The target was SirA, the sporulation inhibitor of replication protein from Bacillaceae.

Target sequence: MRIYLIYLIEDEFAEYFYGRESKIVELFRAEKQSNGDLLEAIRNQIKYITRPLPYLDLHKHLSHSVENREFFIKGKTYCKESSHKKDRAELSIEERFLQLKAWGGYDSESSFFEALRKFDGRFLAMDMKHNHYGWVKPIKERKYV

Starting minibinder sequence: RKEIERKLSKVKGVKTFEEVVKVIGANMGEEEKKSFLELAKKIYKYFGKNLKSFIFAHAVLFM

Computed backbone of the complex, before any changes:
Amino acid sequence: MRIYLIYLIEDEFAEYFYGRESKIVELFRAEKQSNGDLLEAIRNQIKYITRPLPYLDLHKHLSHSVENREFFIKGKTYCKESSHKKDRAELSIEERFLQLKAWGGYDSESSFFEALRKFDGRFLAMDMKHNHYGWVKPIKERKYV
Amino acid sequence: RKEIERKLSKVKGVKTFEEVVKVIGANMGEEEKKSFLELAKKIYKYFGKNLKSFIFAHAVLFM
Repeated sequence: MRIYLIYLIEDEFAEYFYGRESKIVELFRAEKQSNGDLLEAIRNQIKYITRPLPYLDLHKHLSHSVENREFFIKGKTYCKESSHKKDRAELSIEERFLQLKAWGGYDSESSFFEALRKFDGRFLAMDMKHNHYGWVKPIKERKYV
Repeated sequence: RKEIERKLSKVKGVKTFEEVVKVIGANMGEEEKKSFLELAKKIYKYFGKNLKSFIFAHAVLFM
């Protein structure tokens, strides 16, 4: 099972940290491993460099972009399964991040990433368990400016 | 984590914002240093010019 935390990064920090994404990832790791004054500073830093999710706009976008026979909404969770049931993915919208859980193959989770690529903003996706991370909109010929 | 403590030790005893950004930016090229300094000033102001909180945030994020 893969779990992605997906944050909306403020534009000027996304621009500066293009090619330095590990620094942002380490900030989130430090939040999990810190206490006291250090933890409070880290939390405030995360709040400063990220944006709250525009829930209503994001909900509308996902509802139009992922609607098909293998897609359904269960409470507050957006669910997708492959036609062969080789994989499954579940997306939830929290205040400052999306959580994407994925099982099996990559097709269902890729559908959610494709939908997010079409939405306005700089999303950074992080799989802390497997140490995989990257921008939802990778730009091969240009920067995340 | 041990990496955080290592980073914090590099700025131990630093007493001003200017000293902190000098330590962090020592190995940066001119364009990176300019962009870094702009962000560092905004973050320092965000922390209410509290140097301790600024050092914590910067050590993790920029070092």

All structures and changes in binding reported here were computed, and none was measured.

The first variant carried Arg1→Ser at the binder's N-terminus, where arginine had only grazed SirA Gln33. Per the model, the mutation probably raised affinity by a wide margin, and this became the best design so far. Serine made equally little contact with Gln33, and binder Val60 no longer touched SirA Ile42. These contacts did not explain the gain.

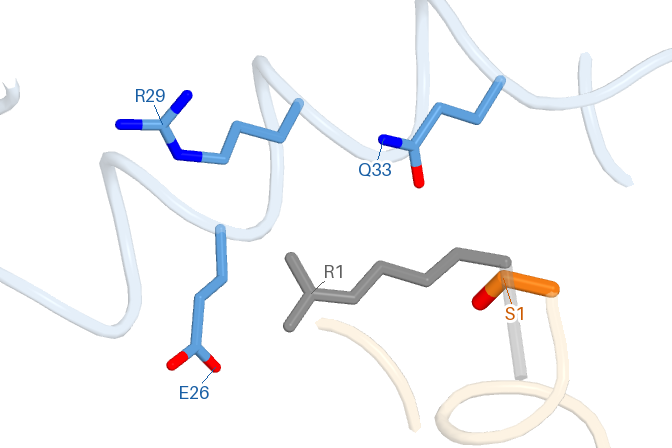
Arg1→Ser near SirA Glu26, Arg29 and Gln33, with the old side chain in gray, the new one in orange and target residues in blue. Only one of the repeated predictions is pictured each time, with dashes for its possible hydrogen bonds; the discussion ignores those that don't recur across predictions.

Phe56→Lys replaced a ring in binder helix 4 that lay against SirA Asp37, Leu38 and Ala41. The modelled complex seemed far more loosely bound, and the mutation was dropped. Lysine formed a salt bridge with Asp37 and still touched Leu38, but it left Ala41, and binder Lys52 lost its own bridge to Asp37. The new charge probably just displaced an existing pairing while covering the nonpolar surface less well.

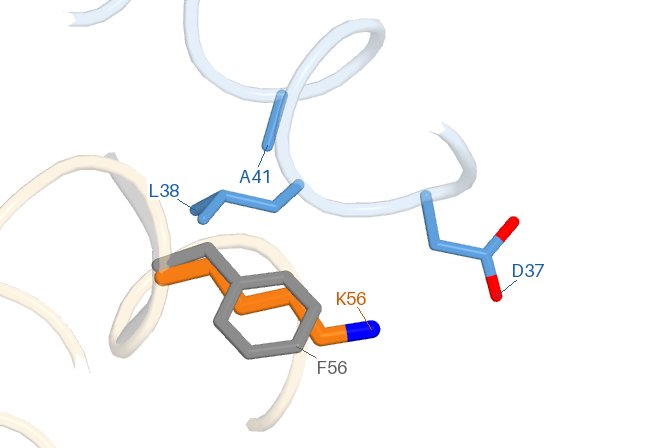
Phe56→Lys beside SirA Asp37, Leu38 and Ala41.

Val60→Ile enlarged a helix 4 side chain that rested on SirA Leu27. The prediction was that the binder might well bind less avidly, so valine stayed. Isoleucine kept Leu27 and also reached target Ala30 and Ile42. The wider contact brought no benefit, possibly because the extra methyl group crowded a closely fitted site.

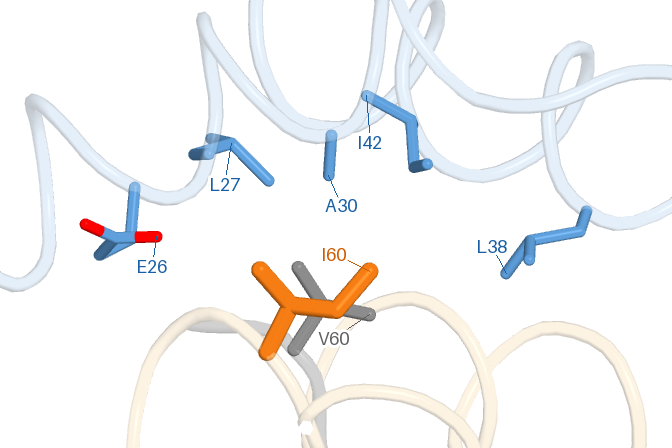
Val60→Ile among SirA Glu26, Leu27, Ala30, Leu38 and Ile42.

The next variant combined Val11→Phe, Ile43→Thr and Phe56→Gln. Val11, in helix 1, had no persistent target contact; Ile43, in helix 3, touched SirA Phe13, Gln45 and Tyr48; and Phe56 covered SirA Asp37, Leu38 and Ala41. Computed binding was stronger than that of the best design so far, and all three mutations were carried forward. Phe11 made no lasting contact either, Thr43 kept only Tyr48, and Gln56 kept only Leu38. Binder Ile4 gained contact with SirA Leu38, while binder Tyr46 lost its hydrogen bond to the backbone of SirA Asn44. Smaller, more polar side chains may have let the helices settle better, but this variant alone could not assign the credit.

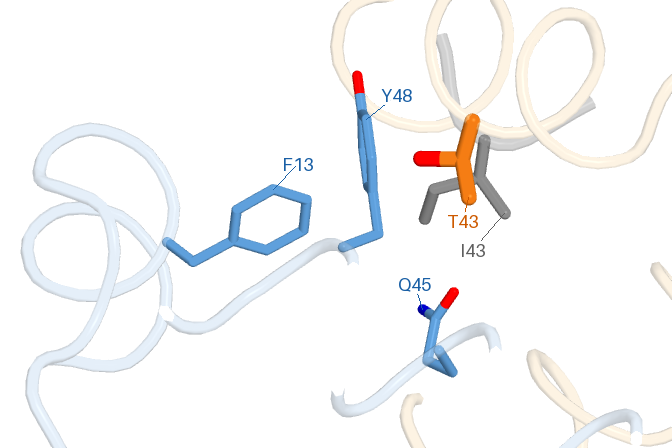
Ile43→Thr with SirA Phe13, Gln45 and Tyr48.

Gln56→Ile, His58→Asn and Met63→Gln altered helix 4 and the binder's C-terminus. Gln56 had touched SirA Leu38, His58 had brushed SirA Gln45, and the Met63 backbone had hydrogen-bonded to SirA Lys23. According to the model, the set probably lowered affinity, and it was not kept. Ile56 added target Ala41, and the other two positions behaved as before. Binder Tyr46 regained its hydrogen bond, but binder Thr43 and Ala57 parted from SirA Tyr48 and Ala41, respectively. Those losses may have outweighed the gains.

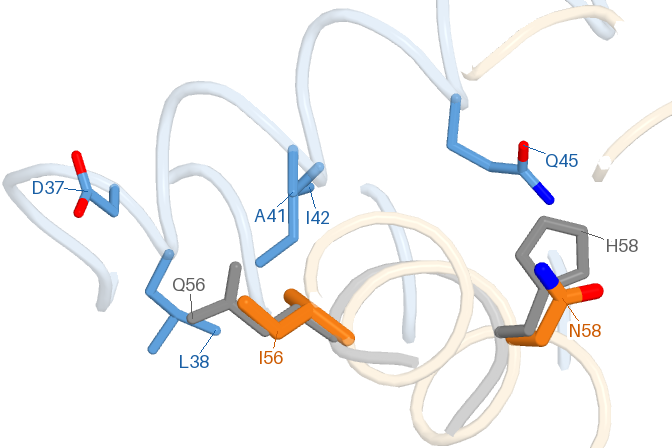
Gln56→Ile and His58→Asn near SirA Asp37, Leu38, Ala41, Ile42 and Gln45.

Ile4→Glu, Leu39→Glu and Thr43→Ile were tested together. Ile4, in helix 1, had contacted SirA Leu38; Leu39, in helix 3, had nestled against SirA Glu12, Phe13 and Tyr16; and Thr43 had met SirA Tyr48. The complex was predicted to be much more loosely bound, and the variant was discarded. It could not be placed reliably on the target, so its contacts were unknown. Putting carboxylates against nonpolar surfaces, one beside the like-charged Glu12, was a plausible part of the cost.

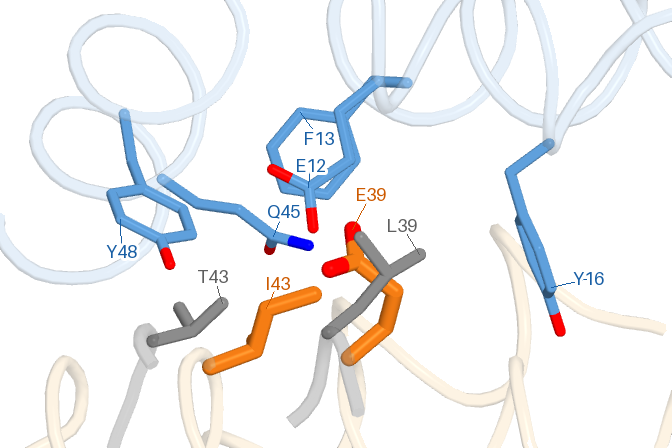
Leu39→Glu and Thr43→Ile with SirA Glu12, Phe13, Tyr16, Gln45 and Tyr48.

Another variant joined Leu39→Arg with Leu61→Val and Met63→Ile. Leu39 had occupied the patch around SirA Phe13, Leu61 in helix 4 had touched SirA Phe17, Leu27 and Gln45, and Met63 had made its backbone bond to SirA Lys23. This binder was expected to bind far less avidly and was set aside. No dependable bound structure emerged. Arginine could in principle have paired with target Glu12, but losing both leucines probably removed too much hydrophobic packing.

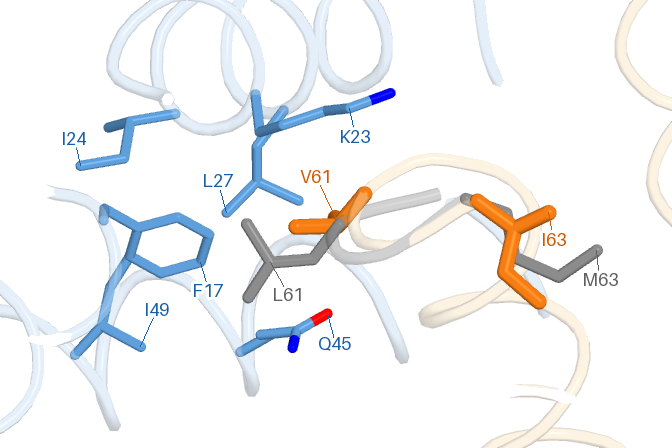
Leu61→Val and Met63→Ile near SirA Phe17, Lys23, Ile24, Leu27, Gln45 and Ile49.

Ile4→Thr changed the helix 1 residue that leaned on SirA Leu38. Predicted binding was on par with that of the best design so far, which retained isoleucine. Threonine preserved the Leu38 contact, suggesting that a smaller, uncharged side chain with a methyl group was enough here.

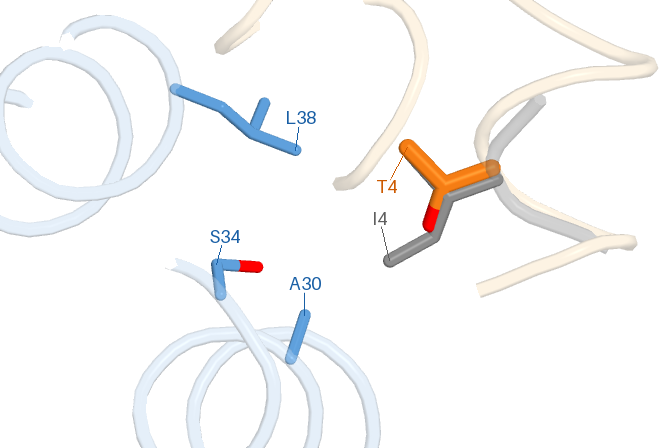
Ile4→Thr beside SirA Ala30, Ser34 and Leu38.

Thr43→Ile, on its own, restored the starting residue where threonine touched only SirA Tyr48. The model indicated a probable large drop in affinity, so threonine remained. Isoleucine again reached target Phe13 and Gln45 as well as Tyr48, so lost contact was not the explanation. Its bulk may have held helix 3 in a less favorable position, or suited the polar Gln45 poorly. The reversal implied that Thr43 had contributed to the gain of the earlier triple mutant.

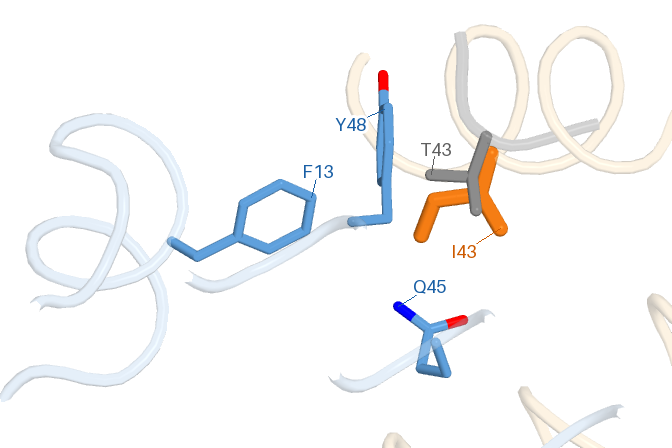
Thr43→Ile with SirA Phe13, Gln45 and Tyr48.

Phe36→Val, Ser53→Lys and Leu61→Val spanned helices 3 and 4. Phe36 had lain against SirA Tyr16, Ser53 had scarcely reached SirA Ala41, and Leu61 had contacted SirA Phe17, Leu27 and Gln45. With these mutations the computed complex seemed far more loosely bound, and none was adopted. The binding geometry was uncertain. Trimming two large hydrophobic residues to valine may have left gaps, although their effects could not be separated from that of the lysine.

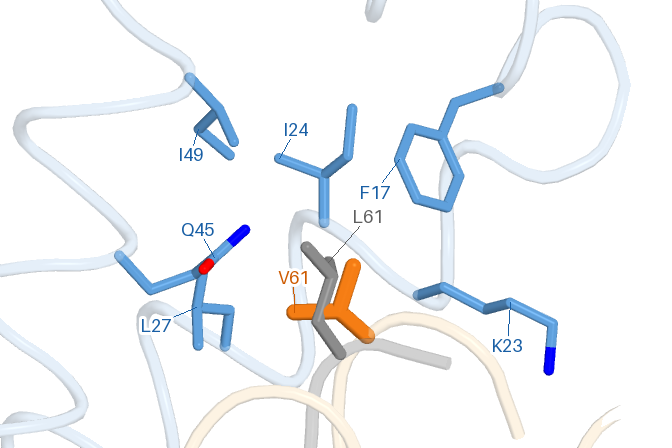
Leu61→Val among SirA Phe17, Lys23, Ile24, Leu27, Gln45 and Ile49.

Gln56→Leu exchanged the amide resting on SirA Leu38 for a hydrocarbon of similar size. By prediction, the binder might well bind just as before, and glutamine was kept. Leucine touched target Asp37, Leu38 and Ala41, as the original phenylalanine had. Broader nonpolar coverage there apparently offered no net advantage.

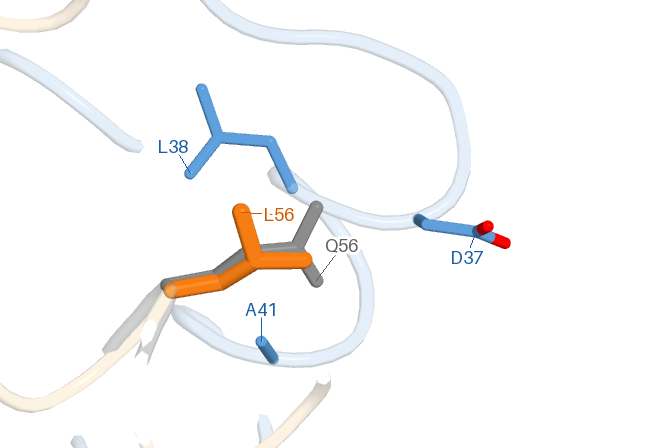
Gln56→Leu beside SirA Asp37, Leu38 and Ala41.

Gln56→Val put a shorter side chain at the same contact with SirA Leu38. Modelled binding was much weaker than that of the best design so far, which was left unchanged. Valine touched Leu38 and Ala41, but binder Lys52 lost its salt bridge to SirA Asp37, and binder Ala57 lost SirA Ala41. Ala57 had also lost that contact in the Ile56 variant, suggesting that branching at the β-carbon, next to the backbone, disturbed the seating of helix 4 in a way that leucine and glutamine did not.

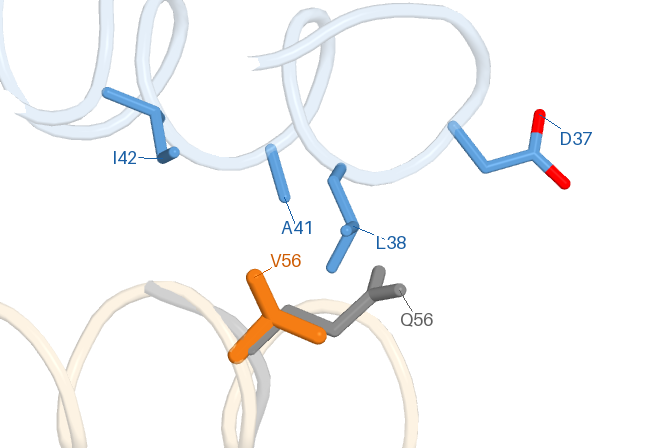
Gln56→Val beside SirA Asp37, Leu38, Ala41 and Ile42.

Glu32→Gln, Leu39→Lys and Ala57→Trp came next. Glu32, in helix 3, had formed a hydrogen bond with SirA Tyr16 and a salt bridge with SirA Arg20; Leu39 had touched SirA Glu12, Phe13 and Tyr16; and Ala57, in helix 4, had sat against SirA Ala41 and Gln45. Per the model, affinity probably fell sharply, and the set was rejected. No trustworthy arrangement of the complex was obtained. A neutralized salt bridge, a charge on an aromatic patch and a bulky indole in a small space could each have contributed.

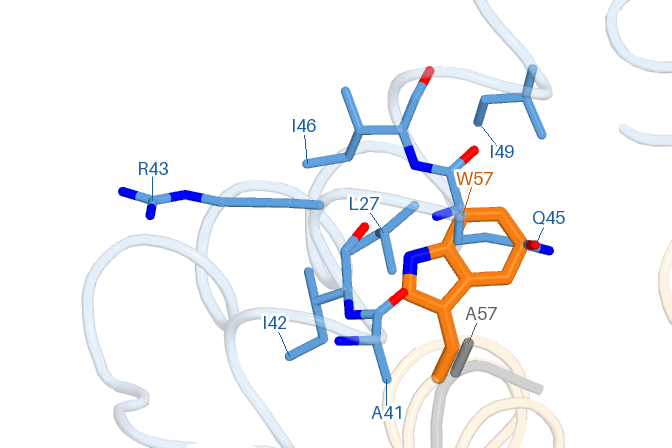
Ala57→Trp, overlaid on the earlier design's pose, with SirA Leu27, Ala41, Ile42, Arg43, Gln45, Ile46 and Ile49.

Leu61→Tyr introduced an aromatic ring where leucine fitted between SirA Phe17, Leu27 and Gln45. The predicted complex seemed far less tightly bound, and leucine stayed. Tyrosine kept Leu27 but traded Phe17 and Gln45 for target Glu26 and Ala30. Binder Glu32 lost its hold on SirA Tyr16 and its packing against SirA Arg20, although binder Lys42 and Tyr46 gained contacts. The ring was probably too large for the leucine's site and shifted the binder as it turned away.

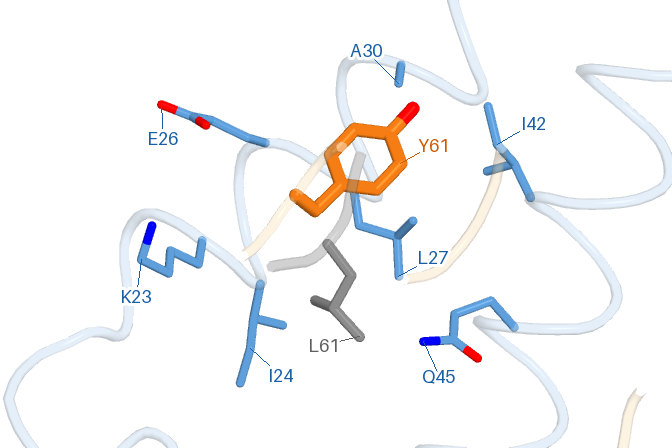
Leu61→Tyr among SirA Lys23, Ile24, Glu26, Leu27, Ala30, Ile42 and Gln45.

Ser35→Pro altered a helix 3 residue that abutted SirA Tyr16. The binder was expected to bind about as avidly as before, and serine was retained. Proline still touched Tyr16, although binder Glu32 no longer packed or hydrogen-bonded with it. Proline may have been tolerated because the position lay early in the helix, where a backbone amide hydrogen is less needed.

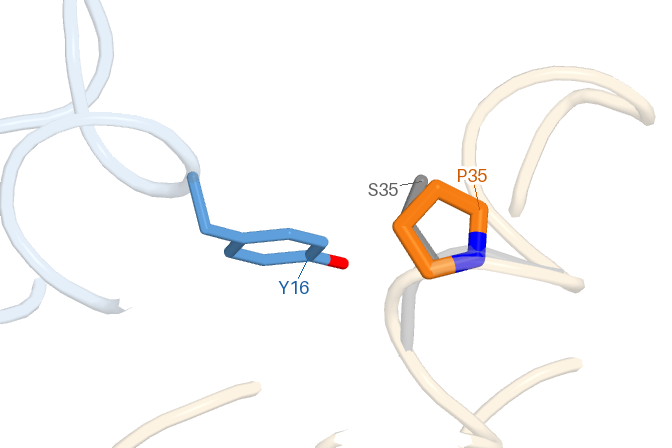
Ser35→Pro next to SirA Tyr16.

Leu39→Pro placed proline one turn farther along, replacing the leucine that contacted SirA Glu12, Phe13 and Tyr16. This variant's computed binding was far weaker than that of the best design so far, and it was dropped. Its position on SirA could not be established. Proline here probably both disrupted helix 3 and removed the leucine's packing, a loss shared by the variants with glutamate, arginine or lysine at this site.

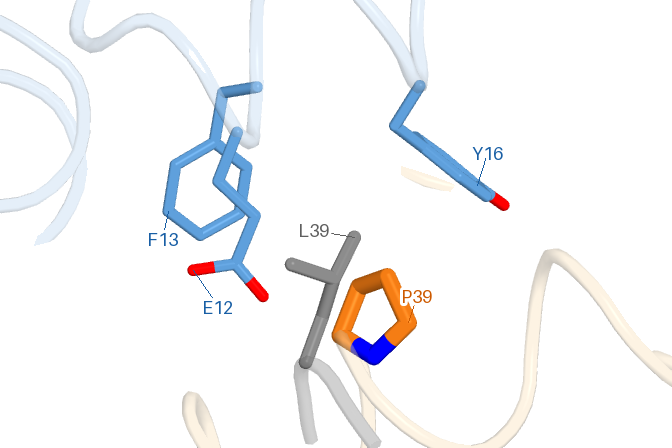
Leu39→Pro with SirA Glu12, Phe13 and Tyr16.

Glu32→Asp, Phe47→Gln and Phe62→Tyr were combined. Glu32 had engaged SirA Tyr16 and Arg20; Phe47, in helix 3, had covered SirA Ala41, Asn44 and Gln45; and Phe62, in helix 4, had met SirA Tyr16 and Phe17. The model pointed to a probable steep loss of affinity, and the mutations were not carried forward. Asp32 made no stable target contact, Gln47 exchanged the ring's packing for a hydrogen bond to Gln45, and Tyr62 kept both aromatic partners. Binder Thr43 and Ala57 also lost SirA Tyr48 and Ala41, respectively. The shorter acid and the missing Phe47 ring were the likelier causes, though neither was tested alone.

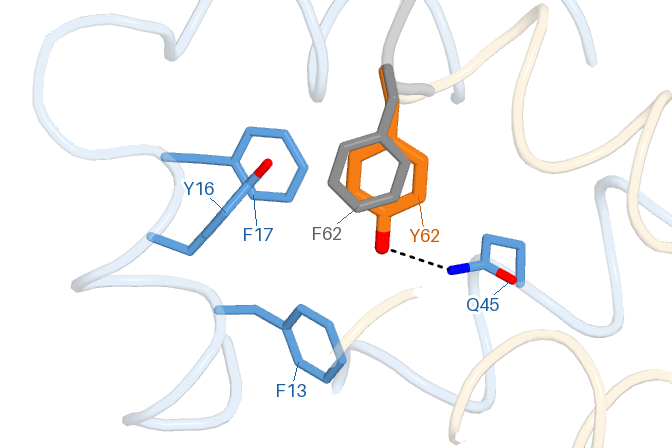
Phe62→Tyr near SirA Phe13, Tyr16, Phe17 and Gln45.

Ala57→Tyr enlarged the small helix 4 residue facing SirA Ala41 and Gln45. The modelled complex seemed much more loosely bound, so alanine remained. Tyrosine still touched Ala41 and made a backbone hydrogen bond to Gln45, which binder His58 now contacted too. However, binder Glu32 lost its contacts with SirA Tyr16 and its packing against SirA Arg20. The added bulk may have tilted the binder at the expense of that part of the interface.

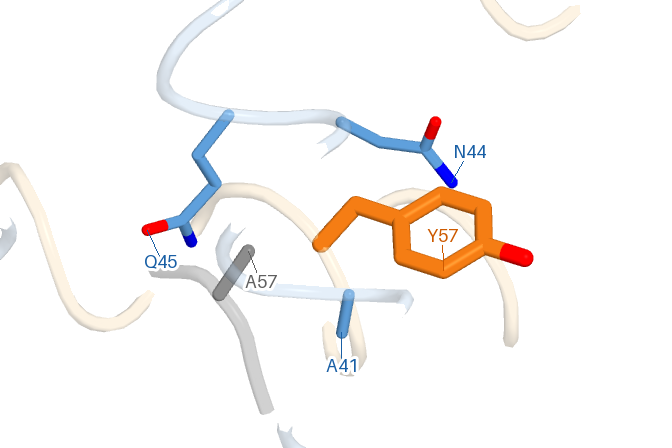
Ala57→Tyr beside SirA Ala41, Asn44 and Gln45.

Ile4→Thr was then combined with Thr43→Phe and Tyr46→Glu. Ile4 had touched SirA Leu38, Thr43 had touched SirA Tyr48, and Tyr46, in helix 3, had lain across SirA Asn44 and Tyr48. The prediction was that the binder might well bind far less avidly, and the variant was not kept. The model settled on no reliable placement. Because Ile4→Thr alone had been neutral, crowding by Phe43 or loss of the Tyr46 ring was the more likely cause.

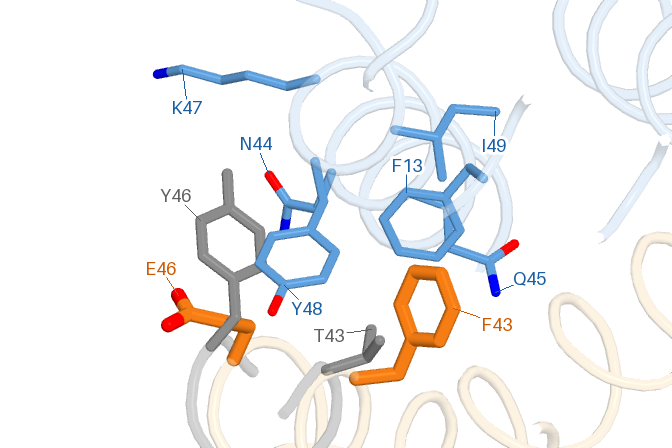
Thr43→Phe and Tyr46→Glu with SirA Phe13, Asn44, Gln45, Lys47, Tyr48 and Ile49.

The best design overall carried Arg1→Ser, Val11→Phe, Ile43→Thr and Phe56→Gln. It was predicted to bind far more strongly than the starting design, and its interface was modelled with confidence.

Final sequence: SKEIERKLSKFKGVKTFEEVVKVIGANMGEEEKKSFLELAKKTYKYFGKNLKSFIQAHAVLFM

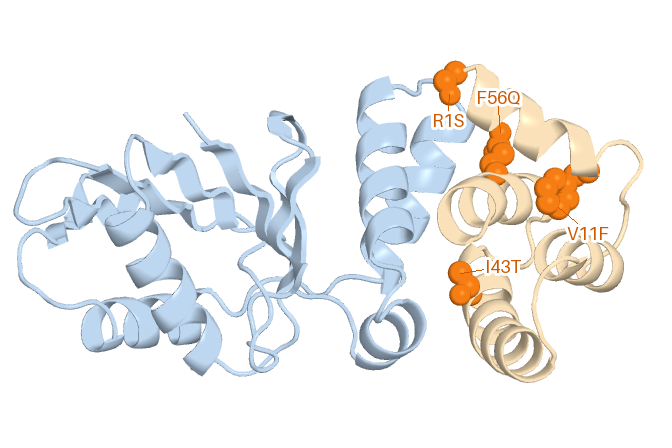
The whole final complex, with SirA in pale blue, the binder in pale orange and the side chains that differ from the start as orange spheres.

Taken together, the predictions favored a binder that met SirA through helices 3 and 4, with hydrophobic side chains closely matched in size to their sites. Binder Phe36, Leu39, Leu61 and Phe62 covered the target's aromatic patch of Phe13, Tyr16 and Phe17, while binder Val60 and Leu61 met target Leu27. The rings of binder Tyr46 and Phe47 lay along the target helix bearing Ala41, Asn44, Gln45 and Tyr48. Around this core, binder Glu32, Lys42 and Lys52 paired with target Arg20, Glu12 and Asp37, respectively. Single mutations supported leucine at positions 39 and 61, whereas the case for the aromatic and charged residues rested on modelled contacts and combined mutations.

Elsewhere on the binder, the predictions preferred the small, polar threonine at 43, alanine at 57, valine at 60, glutamine or leucine at 56 and, for unexplained reasons, serine over arginine at 1. Threonine at 4 and proline at 35 were tolerated. They disfavored proline at 39, lysine or valine at 56, and larger side chains at 43, 57, 60 and 61. Charge at 39 and valine at 61 also appeared unfavorable, though both were seen only alongside other mutations. Touching more of SirA was not in itself rewarded, and several mutations that gained a local contact gave up others elsewhere.